Substitutions in a minibinder against Shewanella arsenate reductase

An arginine on a loop, just ahead of a short run of serine and threonine, marks this site on a Shewanella protein of the arsenate reductase family. Three more arginines add to the site's positive charge.

The target sequence is MPQCEQNQCVPTAPRDRSIILTLFGIKNCDTVRKARKWIETHQLSVNFHDFREDGLAEKDLQHWCQIAGWETVFNKRSTSFRALSDADKANIDQAKAIQLMLTHPTLIKRPVLVVGEQVLVGFNEAEYKKAFSL

The starting binder, 92 residues long, is LREYVRAFDRDMARIYREPYSIENARAIEDHYVNFDDASNAQLDAIEEGRRSGALSEAEARRLRRENDAVQQAFLARYLRATRHQERLKRAQ

This is the structural model for those sequences.
Amino acid sequence: MPQCEQNQCVPTAPRDRSIILTLFGIKNCDTVRKARKWIETHQLSVNFHDFREDGLAEKDLQHWCQIAGWETVFNKRSTSFRALSDADKANIDQAKAIQLMLTHPTLIKRPVLVVGEQVLVGFNEAEYKKAFSL
Amino acid sequence: LREYVRAFDRDMARIYREPYSIENARAIEDHYVNFDDASNAQLDAIEEGRRSGALSEAEARRLRRENDAVQQAFLARYLRATRHQERLKRAQ
């Protein structure tokens, strides 16, 4: 099945991205631009998913948190976390973190790279080299 | 880190004089995202300096407090800018 035909249409089935290499983030974020430049420089083929333009699915957050751990995905050091109310900051577990990130995508540590069954959070050149067998 | 606050202030000097646009609203959000990334990178560098011994515990605490103060200053600016944009959007 040609992959490009699925990329030209809004997919109705979320699982059609599970075997494709996808970088998630916010396209104008410096860290995301750095990761995309690295990918381009190494002539790798990775789809980009922008939280603001392409949306944010709860099931993606669930997947990332299951693989990488919610404490890795959820950025407690962010300015967005500082802006949360005391009630929002209290007693955060995985389910609450996912709801907060759905409401405030800037709480998600960026970028998120999905490579097969691996989920890499944040840009780290050594980890990216390892993930792409470089 | 303070250079990101200065860049935001420069853009807001222009943006406050302009009518609402999606481009300006996105510019405000882009500043926010880039400040957040830079702030986190600074915190990472402070922790690495502490772990490696390049920074004493007292120096690391001072730098973390300074980072916190700049975050507070940026957040105040961001909230003012977003409230202004909401007022303009409602008047549209």

All structures and effects on binding here are a model's predictions, presumably sensible but never measured.

At the start, the binder's second helix sets acidic side chains against target Arg52, Arg110 and that loop arginine, Arg77. Its third helix meets target Thr79, Arg82 and Ala83. Each mutant is made from the running best, initially this design.

Suppose someone claims that E29D with D37L binds better than the running best. Do you agree? The prediction disagrees: they are about equal. Binder position 29 only grazes target Arg52 either way. Binder Leu37 trades a salt bridge to target Arg110 and a hydrogen bond to the Thr31 backbone for packing on target Cys29, Asp30 and Thr31, which may be an even exchange. Neither substitution is kept.

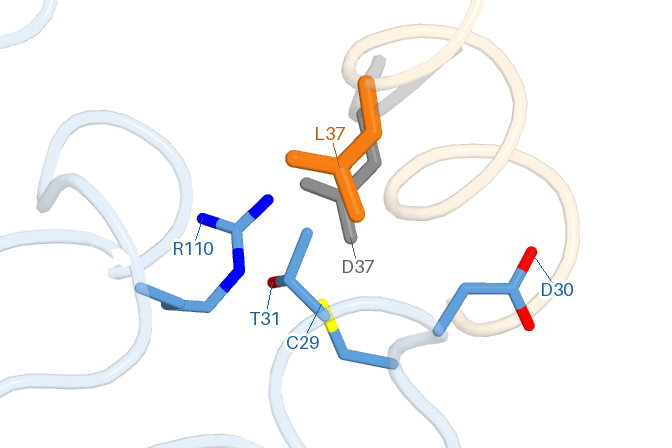
D37L is shown with the old side chain in gray, the new one in orange, and target Cys29, Asp30, Thr31 and Arg110 in blue. Here and below, any dashes link polar atoms that lie close in one sampled model; the text follows the consensus of the predictions, so the two can differ.

Which binds more strongly, the mutant with D30P and D68L or the running best? The running best is predicted to be stronger. Binder Asp30 and Asp68 form salt bridges with target Arg52 and Arg82, respectively. The mutant removes both charges and puts a proline in the second helix, and either could hurt. It cannot be placed reliably on the target, so its contacts are unknown.

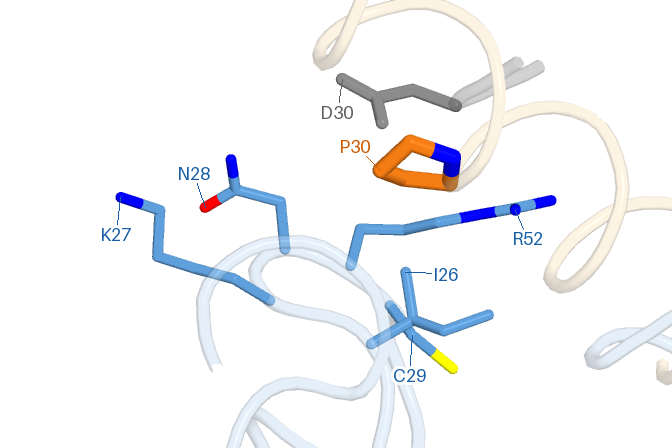
D30P is shown near target Asn28, Cys29 and Arg52.

Does D30T with L43N improve binding, or is it a liability? It is a predicted liability. Threonine cannot reproduce binder Asp30's salt bridge to target Arg52, and asparagine is a polar replacement for Leu43, which rests against target Arg77. Again the bound arrangement is uncertain, and the two effects cannot be separated.

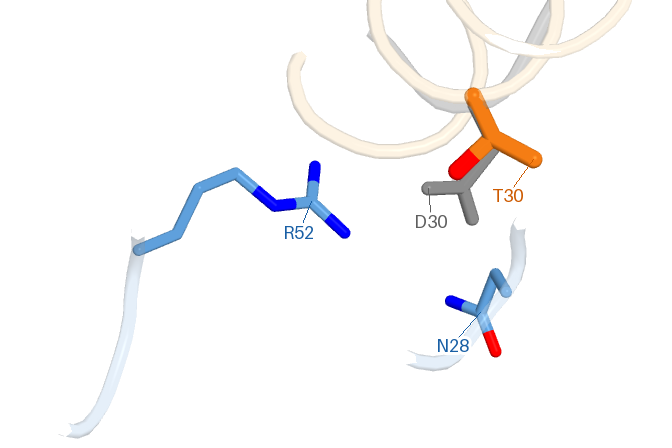
D30T is shown with target Asn28 and Arg52.

Is E29Y with N40D bad news for binding? No, predicted binding rises sharply, and this becomes the running best. Both positions, on the binder's second helix, start with scant contact. Now Tyr29 lies against target Ile26, Arg52 and Thr106, while Asp40 hydrogen-bonds to target Asn75 and forms salt bridges with Arg77 and Lys109. A broad ring and an acid beside two positive charges both seem well suited, but neither can take sole credit.

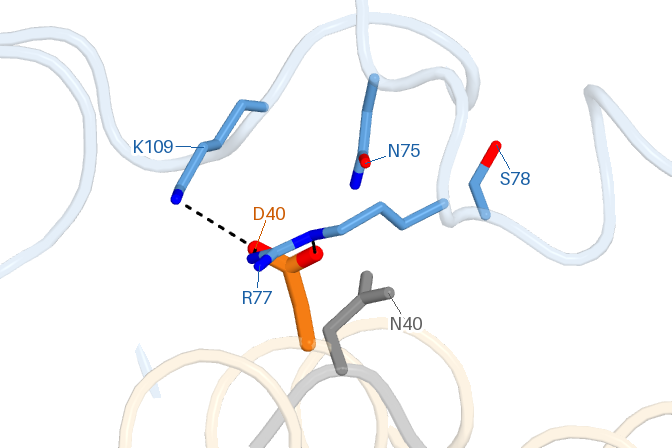
N40D is shown with target Asn75, Arg77, Ser78 and Lys109.

Would you agree that D36K makes a better binder than the running best? The model disagrees, predicting far weaker binding. Binder Asp36, in the second helix, touches target Ser78 and hydrogen-bonds to both the backbone and side chain of Thr79. Lysine cannot accept hydrogen bonds and brings positive charge to an already positive site. That probably explains the drop, though the mutant has no dependable bound structure.

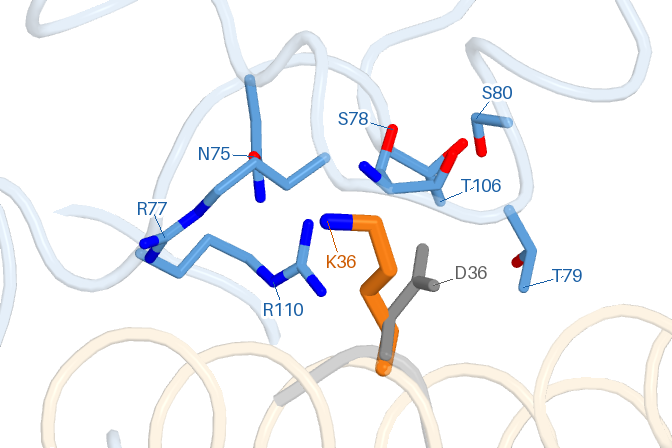
D36K is laid onto the earlier design's pose, near target Ser78, Thr79 and Arg110.

How does D11E with R26Y rank against the running best? The mutant is predicted to be stronger, and both substitutions carry forward. Binder position 11, in the first helix, makes no lasting contact in either form. In the second helix, Arg26 only brushes target Arg52 and Glu53, whereas Tyr26 settles against Arg52. Replacing a like charge with a ring is the likelier cause, although D11E may contribute.

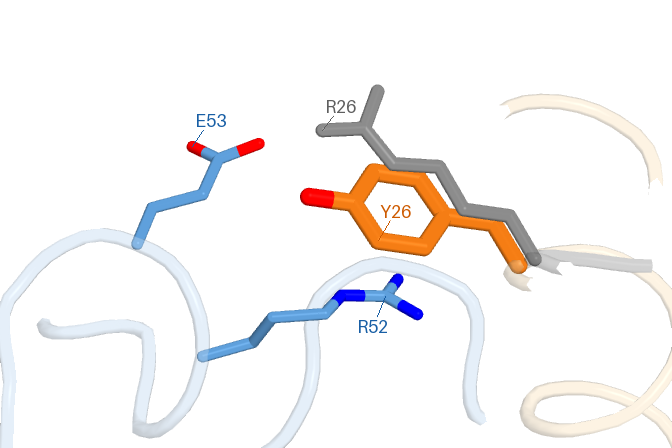
R26Y is shown with target Arg52 and Glu53.

Is L43F with L75F a help or a liability? It is a large liability in the prediction. Binder Phe43 still touches target Arg77. In the third helix, Leu75 lies against target Arg82 and Ala83, but Phe75 keeps only Ala83, and binder Tyr32 loses its packing on target Ser80. The rigid rings may fit less well than leucine at one or both positions.

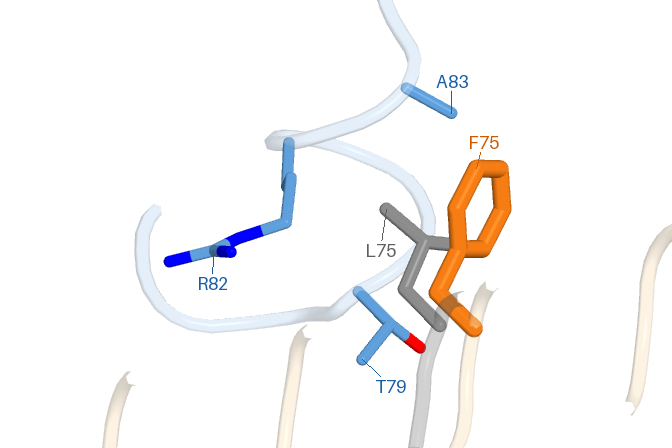
L75F is shown with target Thr79, Arg82 and Ala83.

Does V33I spell trouble for binding? No, it is predicted to be neutral, and valine stays. At this second-helix position, both side chains touch target Ile26, Cys29 and Arg110, and the backbone hydrogen bond with Arg110 persists. The extra carbon seems to be tolerated without finding a new partner.

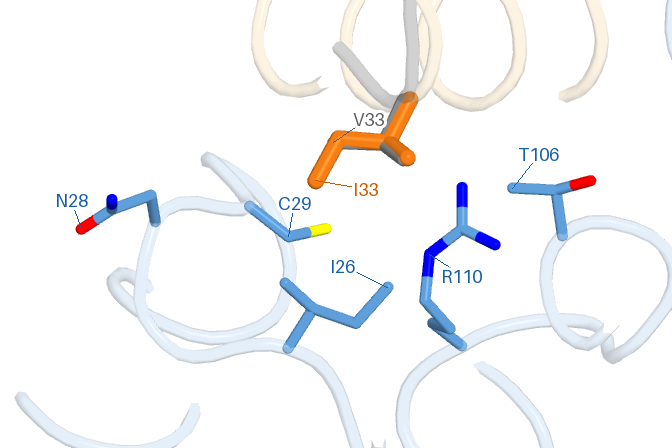
V33I is shown with target Ile26, Cys29 and Arg110.

Take the claim that L43N alone beats the running best. Does it hold? No, computed binding is far weaker. Binder Asn43 still reaches target Arg77, but binder Tyr32 and Gln72 lose their packing on target Ser80 and Arg82, respectively. Leucine may cover the arginine's hydrocarbon stem better, and it favors a helix more than asparagine does, which could account for the distant losses.

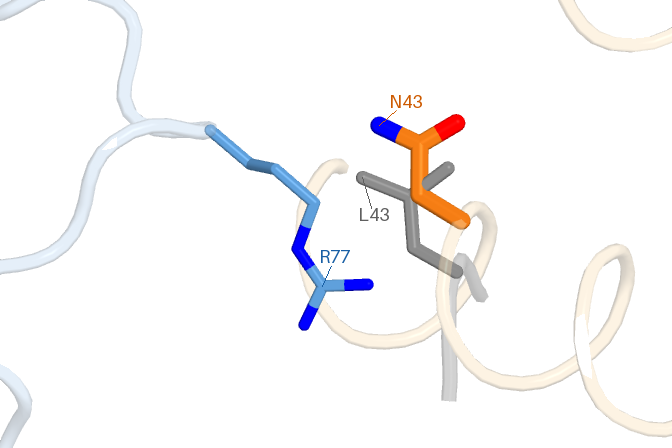
L43N is shown beside target Arg77.

Between F35W with D44S and the running best, which holds the target more tightly? The running best does, by a wide predicted margin. On the binder's second helix, Phe35's packing on target Thr79 gives way to a hydrogen bond from Trp35. Asp44's salt bridge to target Arg77 likewise becomes a hydrogen bond with Ser44. Lost packing, lost charge pairing or both could be responsible.

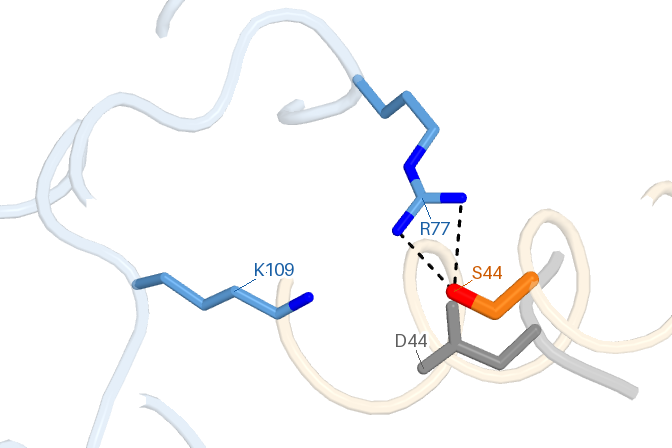
D44S is shown with target Arg77 and Lys109.

Does D30E with Q71M strengthen binding or weaken it? It is expected to weaken it. Binder Glu30 keeps the salt bridge to target Arg52 but gives up the hydrogen bond to Asn28, and binder Asn34 loses its own bond to that residue's backbone. In the third helix, Met71 touches target Ser78, Thr79 and Arg82 but lacks Gln71's hydrogen bonds to Arg82 and the Arg77 backbone. The lost polar contacts may outweigh the gains, which include a salt bridge from binder Asp36 to target Arg110.

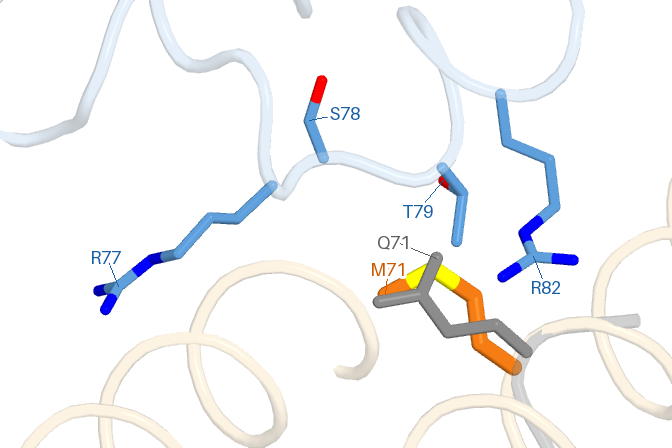
Q71M is shown with target Arg77, Ser78, Thr79 and Arg82.

Is Y32Q bad news for binding? No, modelled binding improves, giving a new running best. Binder Tyr32, in the second helix, lies on target Thr79, Ser80 and Thr106 and hydrogen-bonds only to Ser80. Gln32 still touches both threonines and hydrogen-bonds to Thr106 as well as Ser80, while binder Phe74 takes over from Phe35 against target Thr79. A slim, flexible amide seems to suit this cluster of hydroxyl groups.

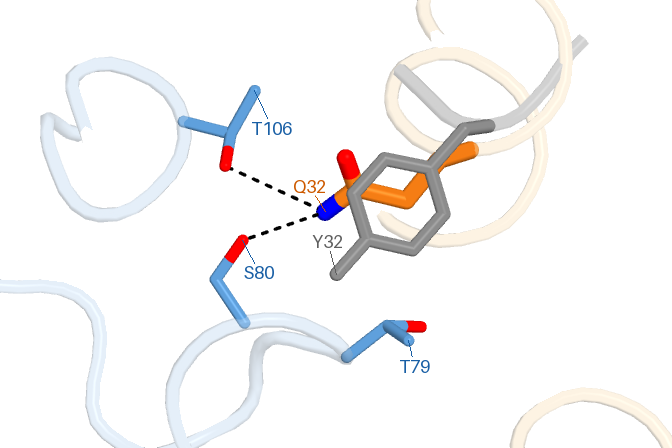
Y32Q is shown with target Thr79, Ser80 and Thr106.

With binder Gln32 in place, would you agree that L43N makes a better binder? The prediction says it binds far worse. Where Leu43 rests on target Arg77, Asn43 hardly reaches it, and binder Asp40 loses its salt bridge to target Lys109. The same single substitution has now done heavy damage in two backgrounds, which points to a real preference in the model for leucine.

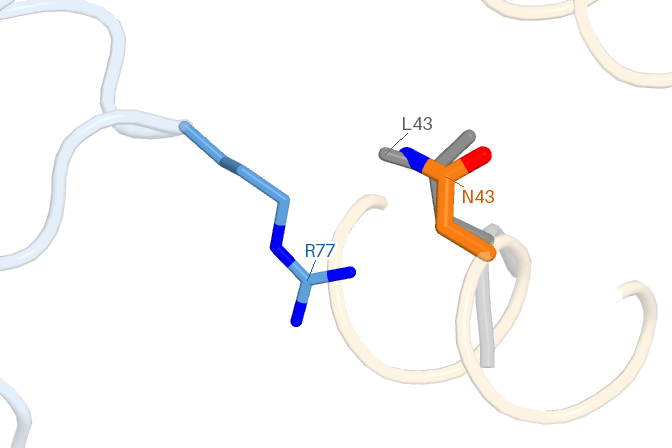
L43N is shown next to target Arg77.

Which ranks higher for binding, Y26D or the running best? Neither, since they are predicted to be about equivalent, and tyrosine stays. Binder Asp26 remains against target Arg52 and adds a salt bridge to it. The charge pair may only make up for the loss of the broad ring.

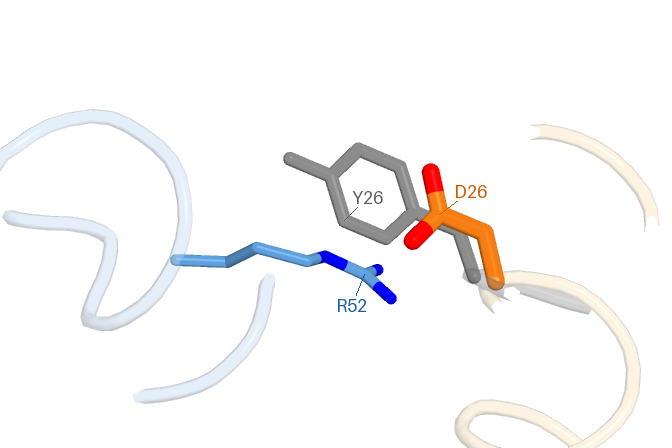
Y26D is shown beside target Arg52.

Is Y26R with L43V an improvement or a liability? It is a severe liability for predicted binding. Binder Arg26 touches target Arg52, bringing two positive charges together. The shorter Val43 still meets target Arg77, but binder Asp40 stops packing on that arginine, and binder Val33 loses contact with target Thr106. Repulsion and the loss of leucine are both plausible causes, and this mutant cannot tell them apart.

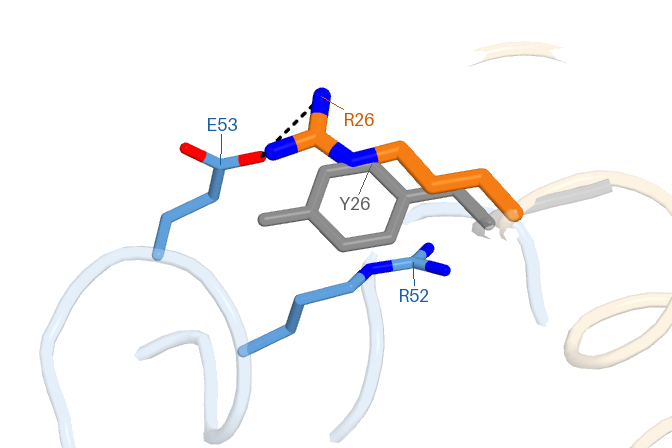
Y26R is shown with target Arg52 and Glu53.

Does binding suffer with Y78W? No, it is predicted to rise, and the substitution is kept. On the binder's third helix, Tyr78 touches only target Thr79, while the larger Trp78 spans Thr79 and Ala83. Binder Tyr26 also gains a backbone hydrogen bond with target Arg52. These gains apparently outweigh the loss of binder Asp40's salt bridges to target Arg77 and Lys109.

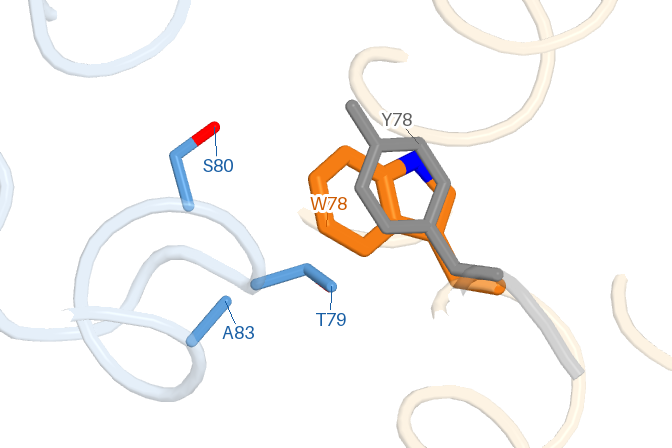
Y78W is shown with target Thr79, Ser80 and Ala83.

The best design overall carries D11E, R26Y, E29Y, Y32Q, N40D and Y78W. It is predicted to bind far better than the start, and its interface is modelled with confidence.

Its sequence is LREYVRAFDREMARIYREPYSIENAYAIYDHQVNFDDASDAQLDAIEEGRRSGALSEAEARRLRRENDAVQQAFLARWLRATRHQERLKRAQ

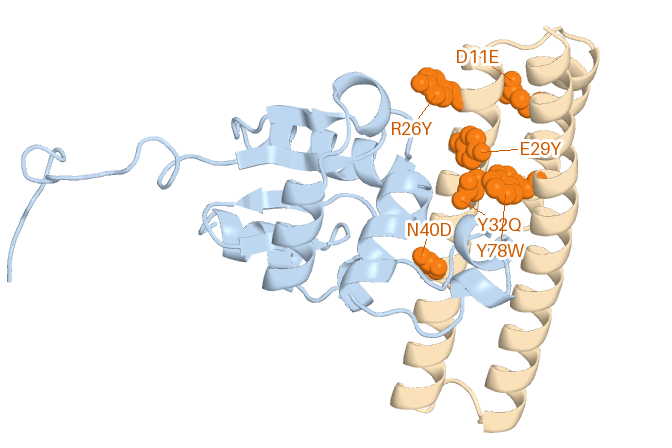
The final complex is shown with the target in pale blue, the binder in pale orange and the side chains that differ from the start as orange spheres.

The predictions favor a binder that meets this target's arginines with acids and nonpolar surface. Binder Asp30, Asp37, Asp44 and Asp68 pair with target Arg52, Arg110, Arg77 and Arg82, respectively, though none is tested alone and a mutant with Leu37 holds level. Single substitutions give firmer support to binder Asp36 at target Thr79 and binder Leu43 on target Arg77.

They also favor glutamine at binder position 32, bonding to target Ser80 and Thr106, and tryptophan at 78, covering target Thr79 and Ala83. Binder Tyr29 and Asp40 are favored as a pair. Position 33 accepts valine or isoleucine, and position 26 accepts tyrosine or aspartate.

The clearest things to avoid in the binder are lysine at 36 and asparagine at 43. Paired substitutions argue, less directly, against arginine at 26, against phenylalanine or valine at 43, and against giving up the polar contacts of Asp30, Asp44 and Gln71.